# Design review: an antibody Fv against a bacterial nucleotidyltransferase domain protein

The target is a bacterial polymerase beta nucleotidyltransferase domain-containing protein.

Target sequence: MSATCLRMIDWRRVTAMSRFCYDRLKGKWLAEQSERKKRSDTWKAALLTRGEPVFRKFGIEKVWLFGSVICGHARETSDIDILAIPLQTVHYWAFRHELEEAVSLPVDLYTQEDDPVFIDKIMKLGEVIYEI

Starting Fv, numbered sequentially along the heavy (H:) and light (L:) chains: VH: QVQLVESGGGSVQPGRSLRLSCEASGFTISGDLMHWVRQPPGKGLEWVSSILGSSNLKAYADSVKGRFTISRDNARNSLYLQMNSLRLEDTAFYYCAKAVPGGRGGPNYRGYWGQGTLVTVSS VL: QSVLTQPPSASGTPGQRVTISCSGSSSNLGSDRVYWYQQLPGTAPKLLIYRADQRASGVPDRFSGSRSGTSASLAISGLRSEDEADYYCAAEDTLNFRIPVFGTGTKVTVL

Predicted starting complex, target first:
Amino acid sequence: MSATCLRMIDWRRVTAMSRFCYDRLKGKWLAEQSERKKRSDTWKAALLTRGEPVFRKFGIEKVWLFGSVICGHARETSDIDILAIPLQTVHYWAFRHELEEAVSLPVDLYTQEDDPVFIDKIMKLGEVIYEI
Amino acid sequence: QVQLVESGGGSVQPGRSLRLSCEASGFTISGDLMHWVRQPPGKGLEWVSSILGSSNLKAYADSVKGRFTISRDNARNSLYLQMNSLRLEDTAFYYCAKAVPGGRGGPNYRGYWGQGTLVTVSS
Amino acid sequence: QSVLTQPPSASGTPGQRVTISCSGSSSNLGSDRVYWYQQLPGTAPKLLIYRADQRASGVPDRFSGSRSGTSASLAISGLRSEDEADYYCAAEDTLNFRIPVFGTGTKVTVL
Repeated sequence: MSATCLRMIDWRRVTAMSRFCYDRLKGKWLAEQSERKKRSDTWKAALLTRGEPVFRKFGIEKVWLFGSVICGHARETSDIDILAIPLQTVHYWAFRHELEEAVSLPVDLYTQEDDPVFIDKIMKLGEVIYEI
Repeated sequence: QVQLVESGGGSVQPGRSLRLSCEASGFTISGDLMHWVRQPPGKGLEWVSSILGSSNLKAYADSVKGRFTISRDNARNSLYLQMNSLRLEDTAFYYCAKAVPGGRGGPNYRGYWGQGTLVTVSS
Repeated sequence: QSVLTQPPSASGTPGQRVTISCSGSSSNLGSDRVYWYQQLPGTAPKLLIYRADQRASGVPDRFSGSRSGTSASLAISGLRSEDEADYYCAAEDTLNFRIPVFGTGTKVTVL
């Protein structure tokens, strides 16, 4: 349920029946936020437990988690956003494949070869989940 | 400049074999995800097969499993598709394509296709 | 293999806006790994849109993409005669890592 749905109704100007519709929409929104939080926690746990052997296999030295998973807002269609360094270009697809197989979730993989401005933002705001 | 050039197409009778080649320049195929995609004349695009970099991971569309084999030769920087037991429905333009790595924060797109080679299967 | 569903055709007059839908499932159109290709007659496909809504280099801003749920859409604003082509959506299958899934294609006619 989007915030736009809640904004389309001015509850201060409506009848009790309209207030009943508002309460149902608010309840649905709160339930969805709870599911996103639970999903985010589950996905983070999978990455921390099943991803580590893959990080070691490919010589990864540091991994940052960012995006909706770290914020507790993962949607069912969300990817796991990570930055993994170092990773040579020739190993990009093999590492991404094995990691997605290990965690059974789609991964949006960034490396030191991506946009340096965006990488710097990830390093400042992301959570380090693996480091040797 | 990244460039992909397909060759080896031609006309054959059903049941025969052809081998398609794709020569790459401007990058080294040994680490990349490479695809074969086909398009019957006047019809849509269909994925055929993929090979992942330096690993033995290969994938095939159900319609070609057991008949087609994807491979690469790193020394020649080339991708191959061995097509055995060809059928009328295998008639198509065959393209090779390179997947481009990237992340959400930077440009990431699949802009690298060859011009295709035609395979015609007719009796 | 999975196939993304597109309308077989769409048409408009010059200057109009044309939209092309693309329907799939959570394993392909459930993420932003969505692409659109333009194929002019007799040529190889050309990338228009990647990551659902990002224009490839050199693509005019009258082309735009979007995704919601398990559907994607391409819009062509200010339709021109040179836009007459076949258009394909494509996606990466997240359950079959990196395997591309293509749409059925839409022929756009400029009237």

Every structure and binding outcome here is predicted by a model, and none is measured.

## The light-chain loops

The first candidate, L:Asp93Arg in CDR-L3, sends computed binding up sharply and becomes the best design so far. The starting Fv cannot be placed reliably on the target, whereas this one can. Yet L:Arg93 holds no lasting contact, so contacts do not explain the gain. Trading a negative charge for a positive one may suit a site rich in acidic residues, or may change how the loop sits.

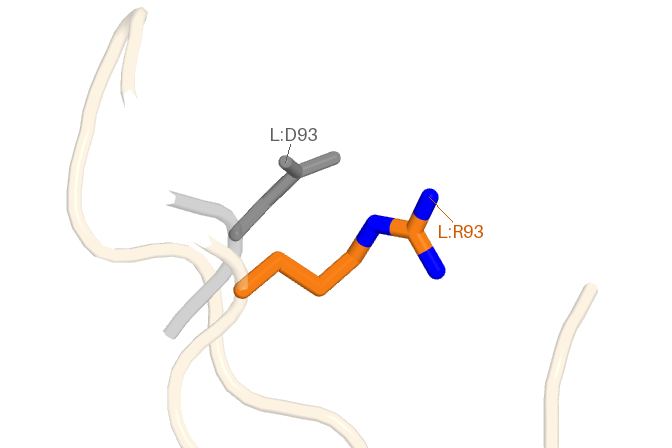
L:Asp93Arg, with no target residue near enough to draw; close-ups show the old side chain in gray, the new one in orange and target residues in blue. Here and below, any dashes link polar atoms that lie close in one sampled model; the text goes by what most predictions agree on, which may be fewer bonds.

With L:Ser31Lys in CDR-L1, computed binding goes down, and the serine stays. It only grazes target Thr77 and Asp79, while the lysine forms a salt bridge with Asp79 and hydrogen bonds to the backbone of Thr77 and Ser78. The cost seems to lie nearby. Although L:Arg33 gains a bridge to target Asp108, L:Asp32 ends up near the like charges of Asp79 and Asp108. L:Gly30, L:Leu95 and L:Arg98 also lose their contacts with target Thr77, Leu105 and Trp93, respectively.

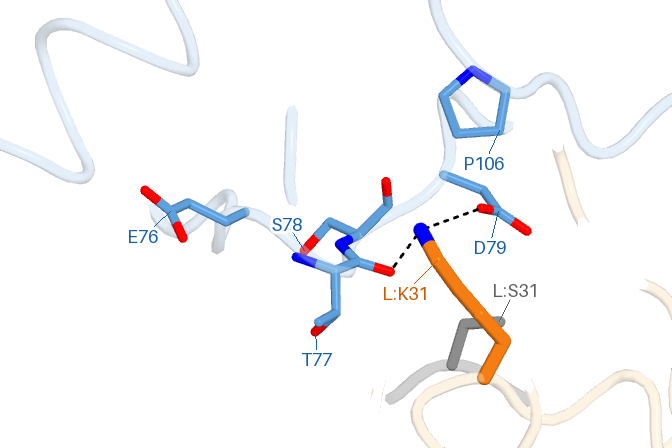
L:Ser31Lys beside target Glu76, Thr77, Ser78, Asp79 and Pro106.

## Around target Tyr92 and Trp93, and the CDR-L1 edge

H:Leu33Trp + L:Gly30Ser underperforms badly in silico. In the best design so far, H:Leu33 in CDR-H1 rests against target Trp93, and the L:Gly30 backbone hydrogen bonds to target Thr77. The candidate has no dependable placement. Tryptophan may crowd Trp93, or serine may disturb a loop shape that glycine allows, but the pair cannot be separated.

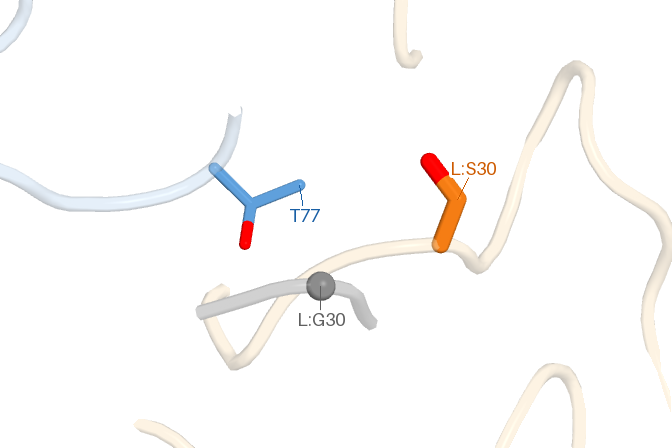
L:Gly30Ser next to target Thr77.

H:Leu52Phe + H:Gly102Asp leaves computed binding about level and is not carried forward. In CDR-H2, phenylalanine keeps the leucine's contacts with target Trp93 and His97 and adds Ala94. In CDR-H3, aspartate retains the backbone hydrogen bond to target Tyr92, adds a salt bridge with Arg96 and bonds to the Leu109 backbone. However, it sits near target Asp108, L:Glu92 loses its own bridge to Arg96, and some CDR-L3 packing disappears. These gains and losses plausibly cancel.

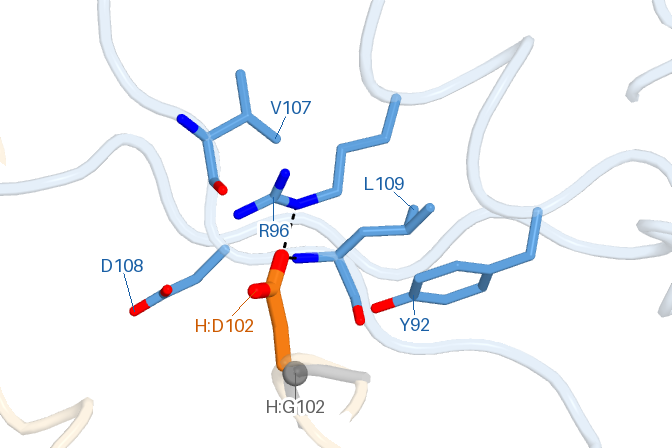
H:Gly102Asp among target Tyr92, Arg96, Asp108 and Leu109.

Under H:Asp32Gly + L:Arg33Asn, computed binding goes down steeply. Beforehand, H:Asp32 only brushes target Trp93, and L:Arg33 forms a salt bridge with target Asp79. Afterward, the model settles on no clear arrangement. A more flexible CDR-H1, the missing bridge or both could be responsible.

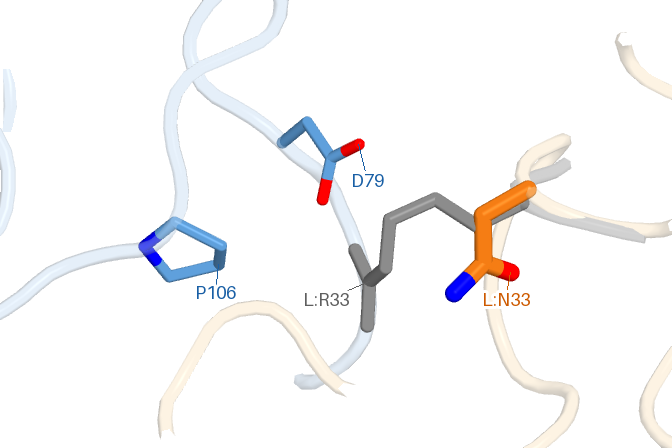
L:Arg33Asn overlaid on the earlier design's pose, near target Asp79 and Pro106.

The candidate H:Leu33Trp + H:Pro101Leu underperforms by a wide margin in silico. The original residues lie against target Trp93 and Tyr92, respectively, and without them the placement becomes uncertain. Both candidates with H:Trp33 share this result, which casts suspicion on its bulk, though losing a proline could also loosen CDR-H3.

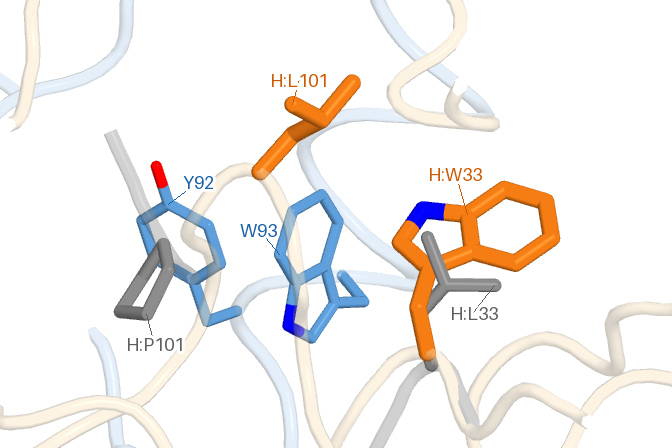
H:Leu33Trp + H:Pro101Leu superimposed on the earlier pose, with target Tyr92 and Trp93.

H:Leu33Lys alone drives computed binding far down. Leucine's contact with target Trp93 gives way to a complex the model cannot position with confidence, and this time one substitution is responsible. Burying a charge against an indole ring can be costly. Taken with the tryptophan candidates, this suggests that the position needs a medium-sized hydrophobic side chain.

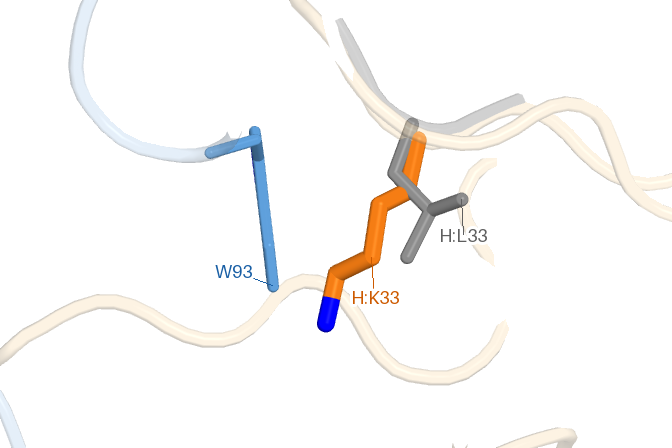
H:Leu33Lys placed on the earlier pose beside target Trp93.

## CDR-H3, CDR-L1 and the acidic loops

With H:Arg104Asn + H:Tyr109Arg, the Fv underperforms in silico. H:Arg104 lies against target Tyr110 and Phe118 and shares a backbone hydrogen bond with Asp115, while the shorter asparagine keeps only Tyr110. H:Arg109 replaces the tyrosine's hydrogen bond to target Asp114 with salt bridges to Glu113 and Asp114, a hydrogen bond to Thr111 and contact with Tyr92. The losses at H:104 may outweigh these additions, but neither substitution is tested alone.

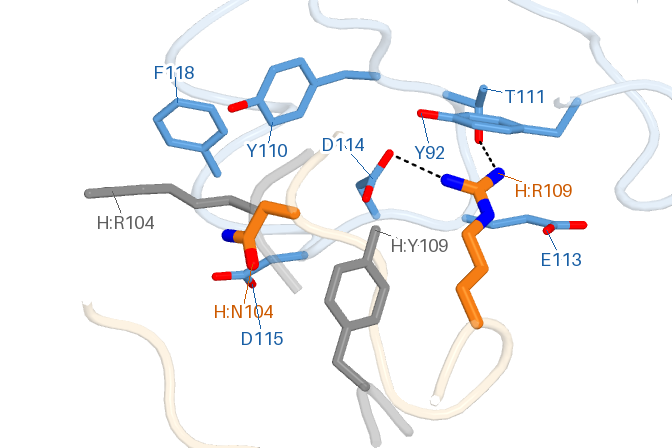
H:Arg104Asn + H:Tyr109Arg with target Tyr92, Tyr110, Thr111, Glu113, Asp114, Asp115 and Phe118.

H:Arg104Leu + L:Gly30Asn takes computed binding down a long way. No reliable complex remains in which to follow the arginine's aromatic contacts or the glycine's bond to target Thr77. Each position has now changed in two losing pairs, so either may matter, and the cause stays unresolved.

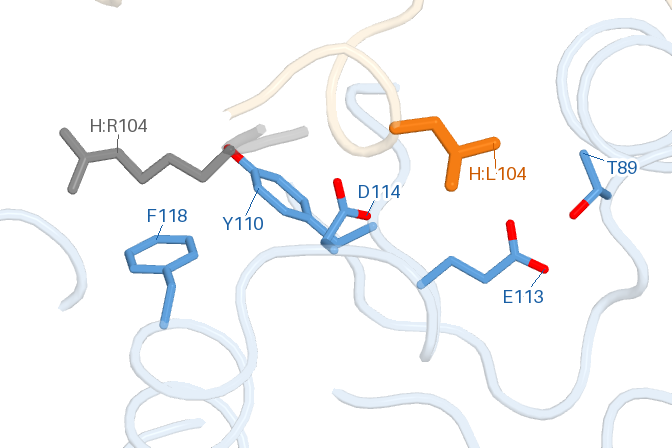
H:Arg104Leu overlaid on the earlier pose, near target Tyr110, Glu113, Asp114 and Phe118.

H:Gly106Arg + L:Asp32Lys outperforms in silico and becomes the best design so far. H:Gly106 merely skims target Asp115, whereas the arginine lies along Glu113 and Asp114 and forms salt bridges with both. L:Asp32 has no stable contact, and the lysine just reaches target Asp79 and Asp108. Both substitutions put positive charge beside acidic residues, a likely reason for the gain, though their shares are unknown.

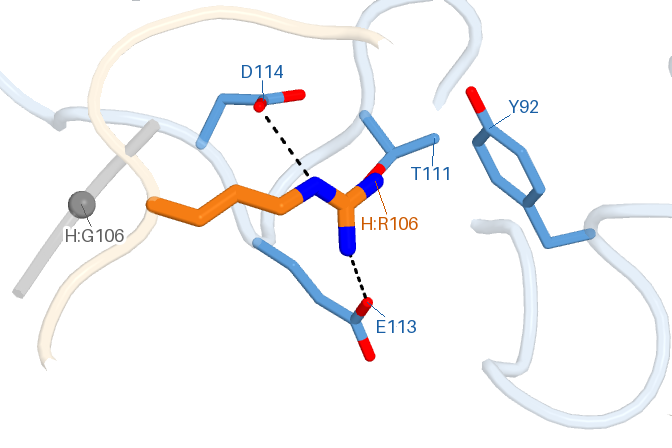
H:Gly106Arg with target Tyr92, Thr111, Glu113 and Asp114.

When H:Pro101Val + L:Arg33Asn is added to that design, computed binding goes down. Valine still contacts target Tyr92 and Trp93, but neighboring H:Gly102 loses its backbone hydrogen bond to Tyr92. The asparagine gives up the bridge to target Asp79 and removes a positive charge from beside Arg96, while L:Lys32 gains a bridge to target Asp81. The light-chain effects are mixed, so a shifted CDR-H3 backbone is one plausible cause.

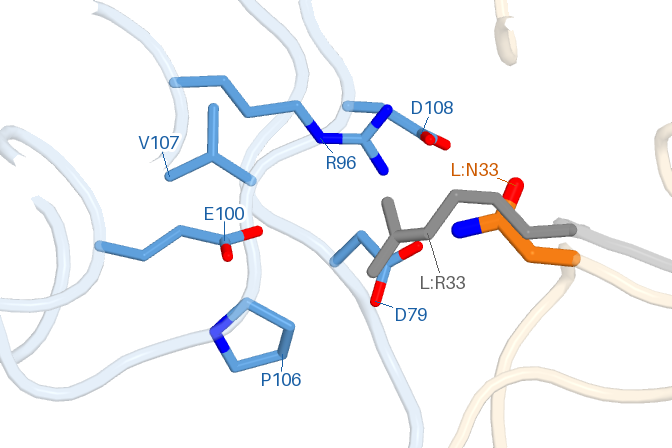
L:Arg33Asn among target Asp79, Arg96, Glu100, Pro106 and Asp108.

## The start of CDR-H3

On its own, H:Pro101Val underperforms in silico. Proline touches both target Tyr92 and Trp93, while valine here touches only Tyr92. This substitution could therefore account for the preceding decline. Since the two valine candidates lose different contacts, proline's value may lie in holding the loop's shape against the aromatic pair.

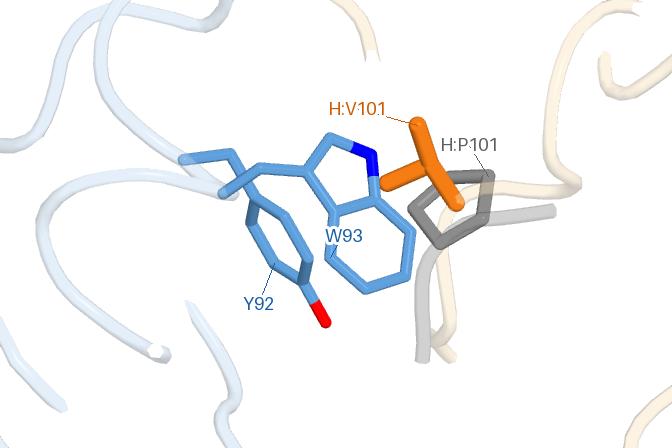
H:Pro101Val beside target Tyr92 and Trp93.

One residue earlier, H:Val100Ala brings computed binding down. Both side chains make only glancing contact with target Trp93, so the contacts offer no explanation. Valine may support the loop from within the antibody.

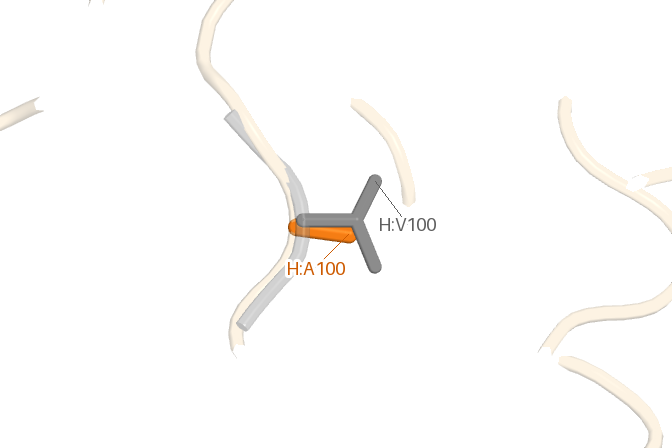
H:Val100Ala, with no target residue close enough to show.

## The light chain around target Asp108 and Arg96

L:Arg51Asn in CDR-L2 performs about the same in silico, and the arginine stays. The substitution removes a salt bridge with target Asp108, along with a hydrogen bond and packing against Tyr110. Meanwhile, L:Lys32 picks up bridges to target Asp81 and Asp108, which suggests that one basic residue can cover for another here.

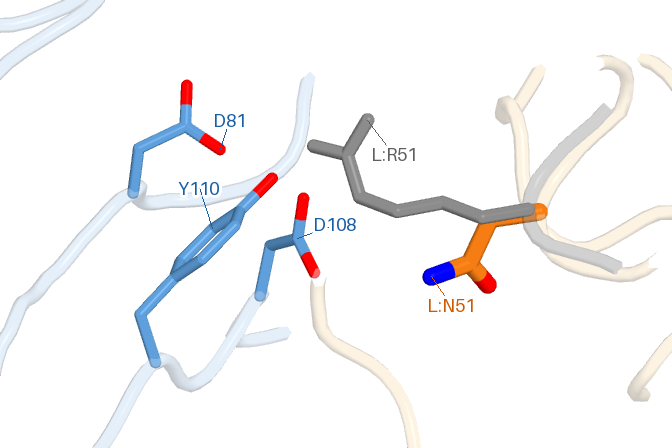
L:Arg51Asn near target Asp81, Asp108 and Tyr110.

With L:Arg33Asn + L:Arg98Leu, computed binding goes up, and both substitutions are kept. The arginines form salt bridges with target Asp79 and Glu100, respectively, but both sit close to the positive Arg96. Their replacements make little contact, with L:Asn33 grazing target Arg96 and L:Leu98 grazing His97. Elsewhere, L:Lys32 gains bridges to target Asp81 and Asp108, and L:Phe97 settles against Trp93. Reduced repulsion and these new contacts may outweigh the lost bridges. L:Arg33Asn also appears in two losing pairs and never alone, so its own effect is unknown.

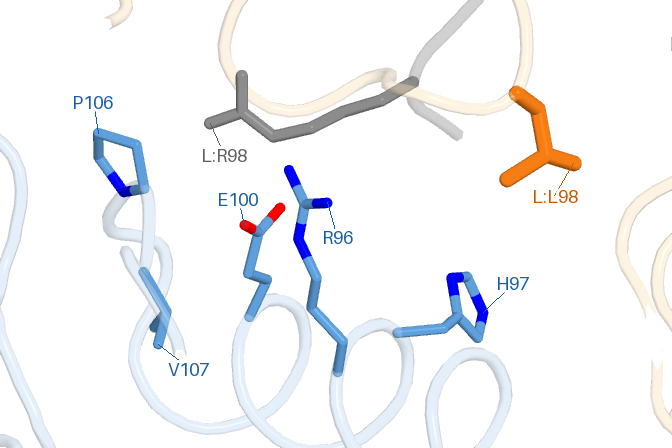
L:Arg98Leu with target Arg96, His97, Glu100, Pro106 and Val107.

## The whole interface

The best design overall carries H:Gly106Arg + L:Asp32Lys + L:Arg33Asn + L:Asp93Arg + L:Arg98Leu. It far outperforms the start in silico, and its predicted interface is moderately confident.

Final Fv: VH: QVQLVESGGGSVQPGRSLRLSCEASGFTISGDLMHWVRQPPGKGLEWVSSILGSSNLKAYADSVKGRFTISRDNARNSLYLQMNSLRLEDTAFYYCAKAVPGGRGRPNYRGYWGQGTLVTVSS VL: QSVLTQPPSASGTPGQRVTISCSGSSSNLGSKNVYWYQQLPGTAPKLLIYRADQRASGVPDRFSGSRSGTSASLAISGLRSEDEADYYCAAERTLNFLIPVFGTGTKVTVL

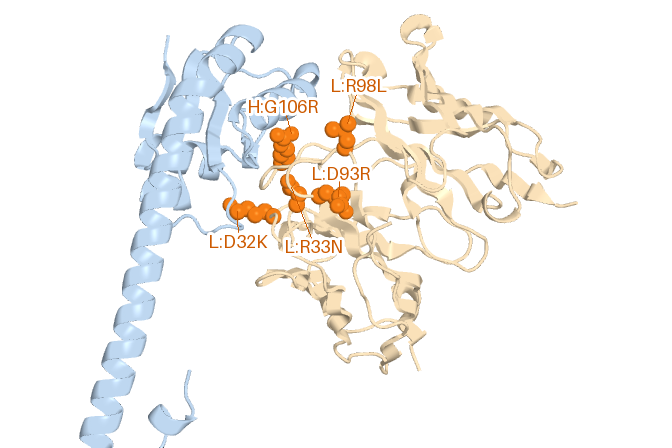
The final complex, with the target in pale blue, the binder in pale orange and side chains that differ from the start as orange spheres.

The predictions favor a hydrophobic cover over target Tyr92, Trp93 and His97, supplied by H:Leu33, H:Leu52, H:Leu57, H:Ala99, H:Pro101 and L:Phe97, with a backbone hydrogen bond from H:Gly102. Single substitutions support keeping H:Leu33, H:Pro101 and the adjacent H:Val100. Alongside, L:Thr94 and L:Leu95 cover the target loop around Pro106.

Around this core, they favor long, basic side chains facing acidic residues: H:Arg106 at target Glu113 and Asp114, L:Lys32 at Asp81 and Asp108, and L:Arg51 at Asp108. H:Arg104 supplies the reach to contact both target Tyr110 and Phe118. Arginine is strongly preferred to aspartate at L:93, despite its lack of a stable contact. Near target Arg96, the preference appears to shift to the acidic L:Glu92 and neutral residues at L:33 and L:98.

The predictions argue against lysine at H:33 or L:31, valine at H:101 and alanine at H:100. Paired substitutions give less certain warnings against tryptophan at H:33 and against replacing H:Arg104 or L:Gly30. Added salt bridges do not reliably raise computed binding, especially when they come with nearby like charges or lost packing.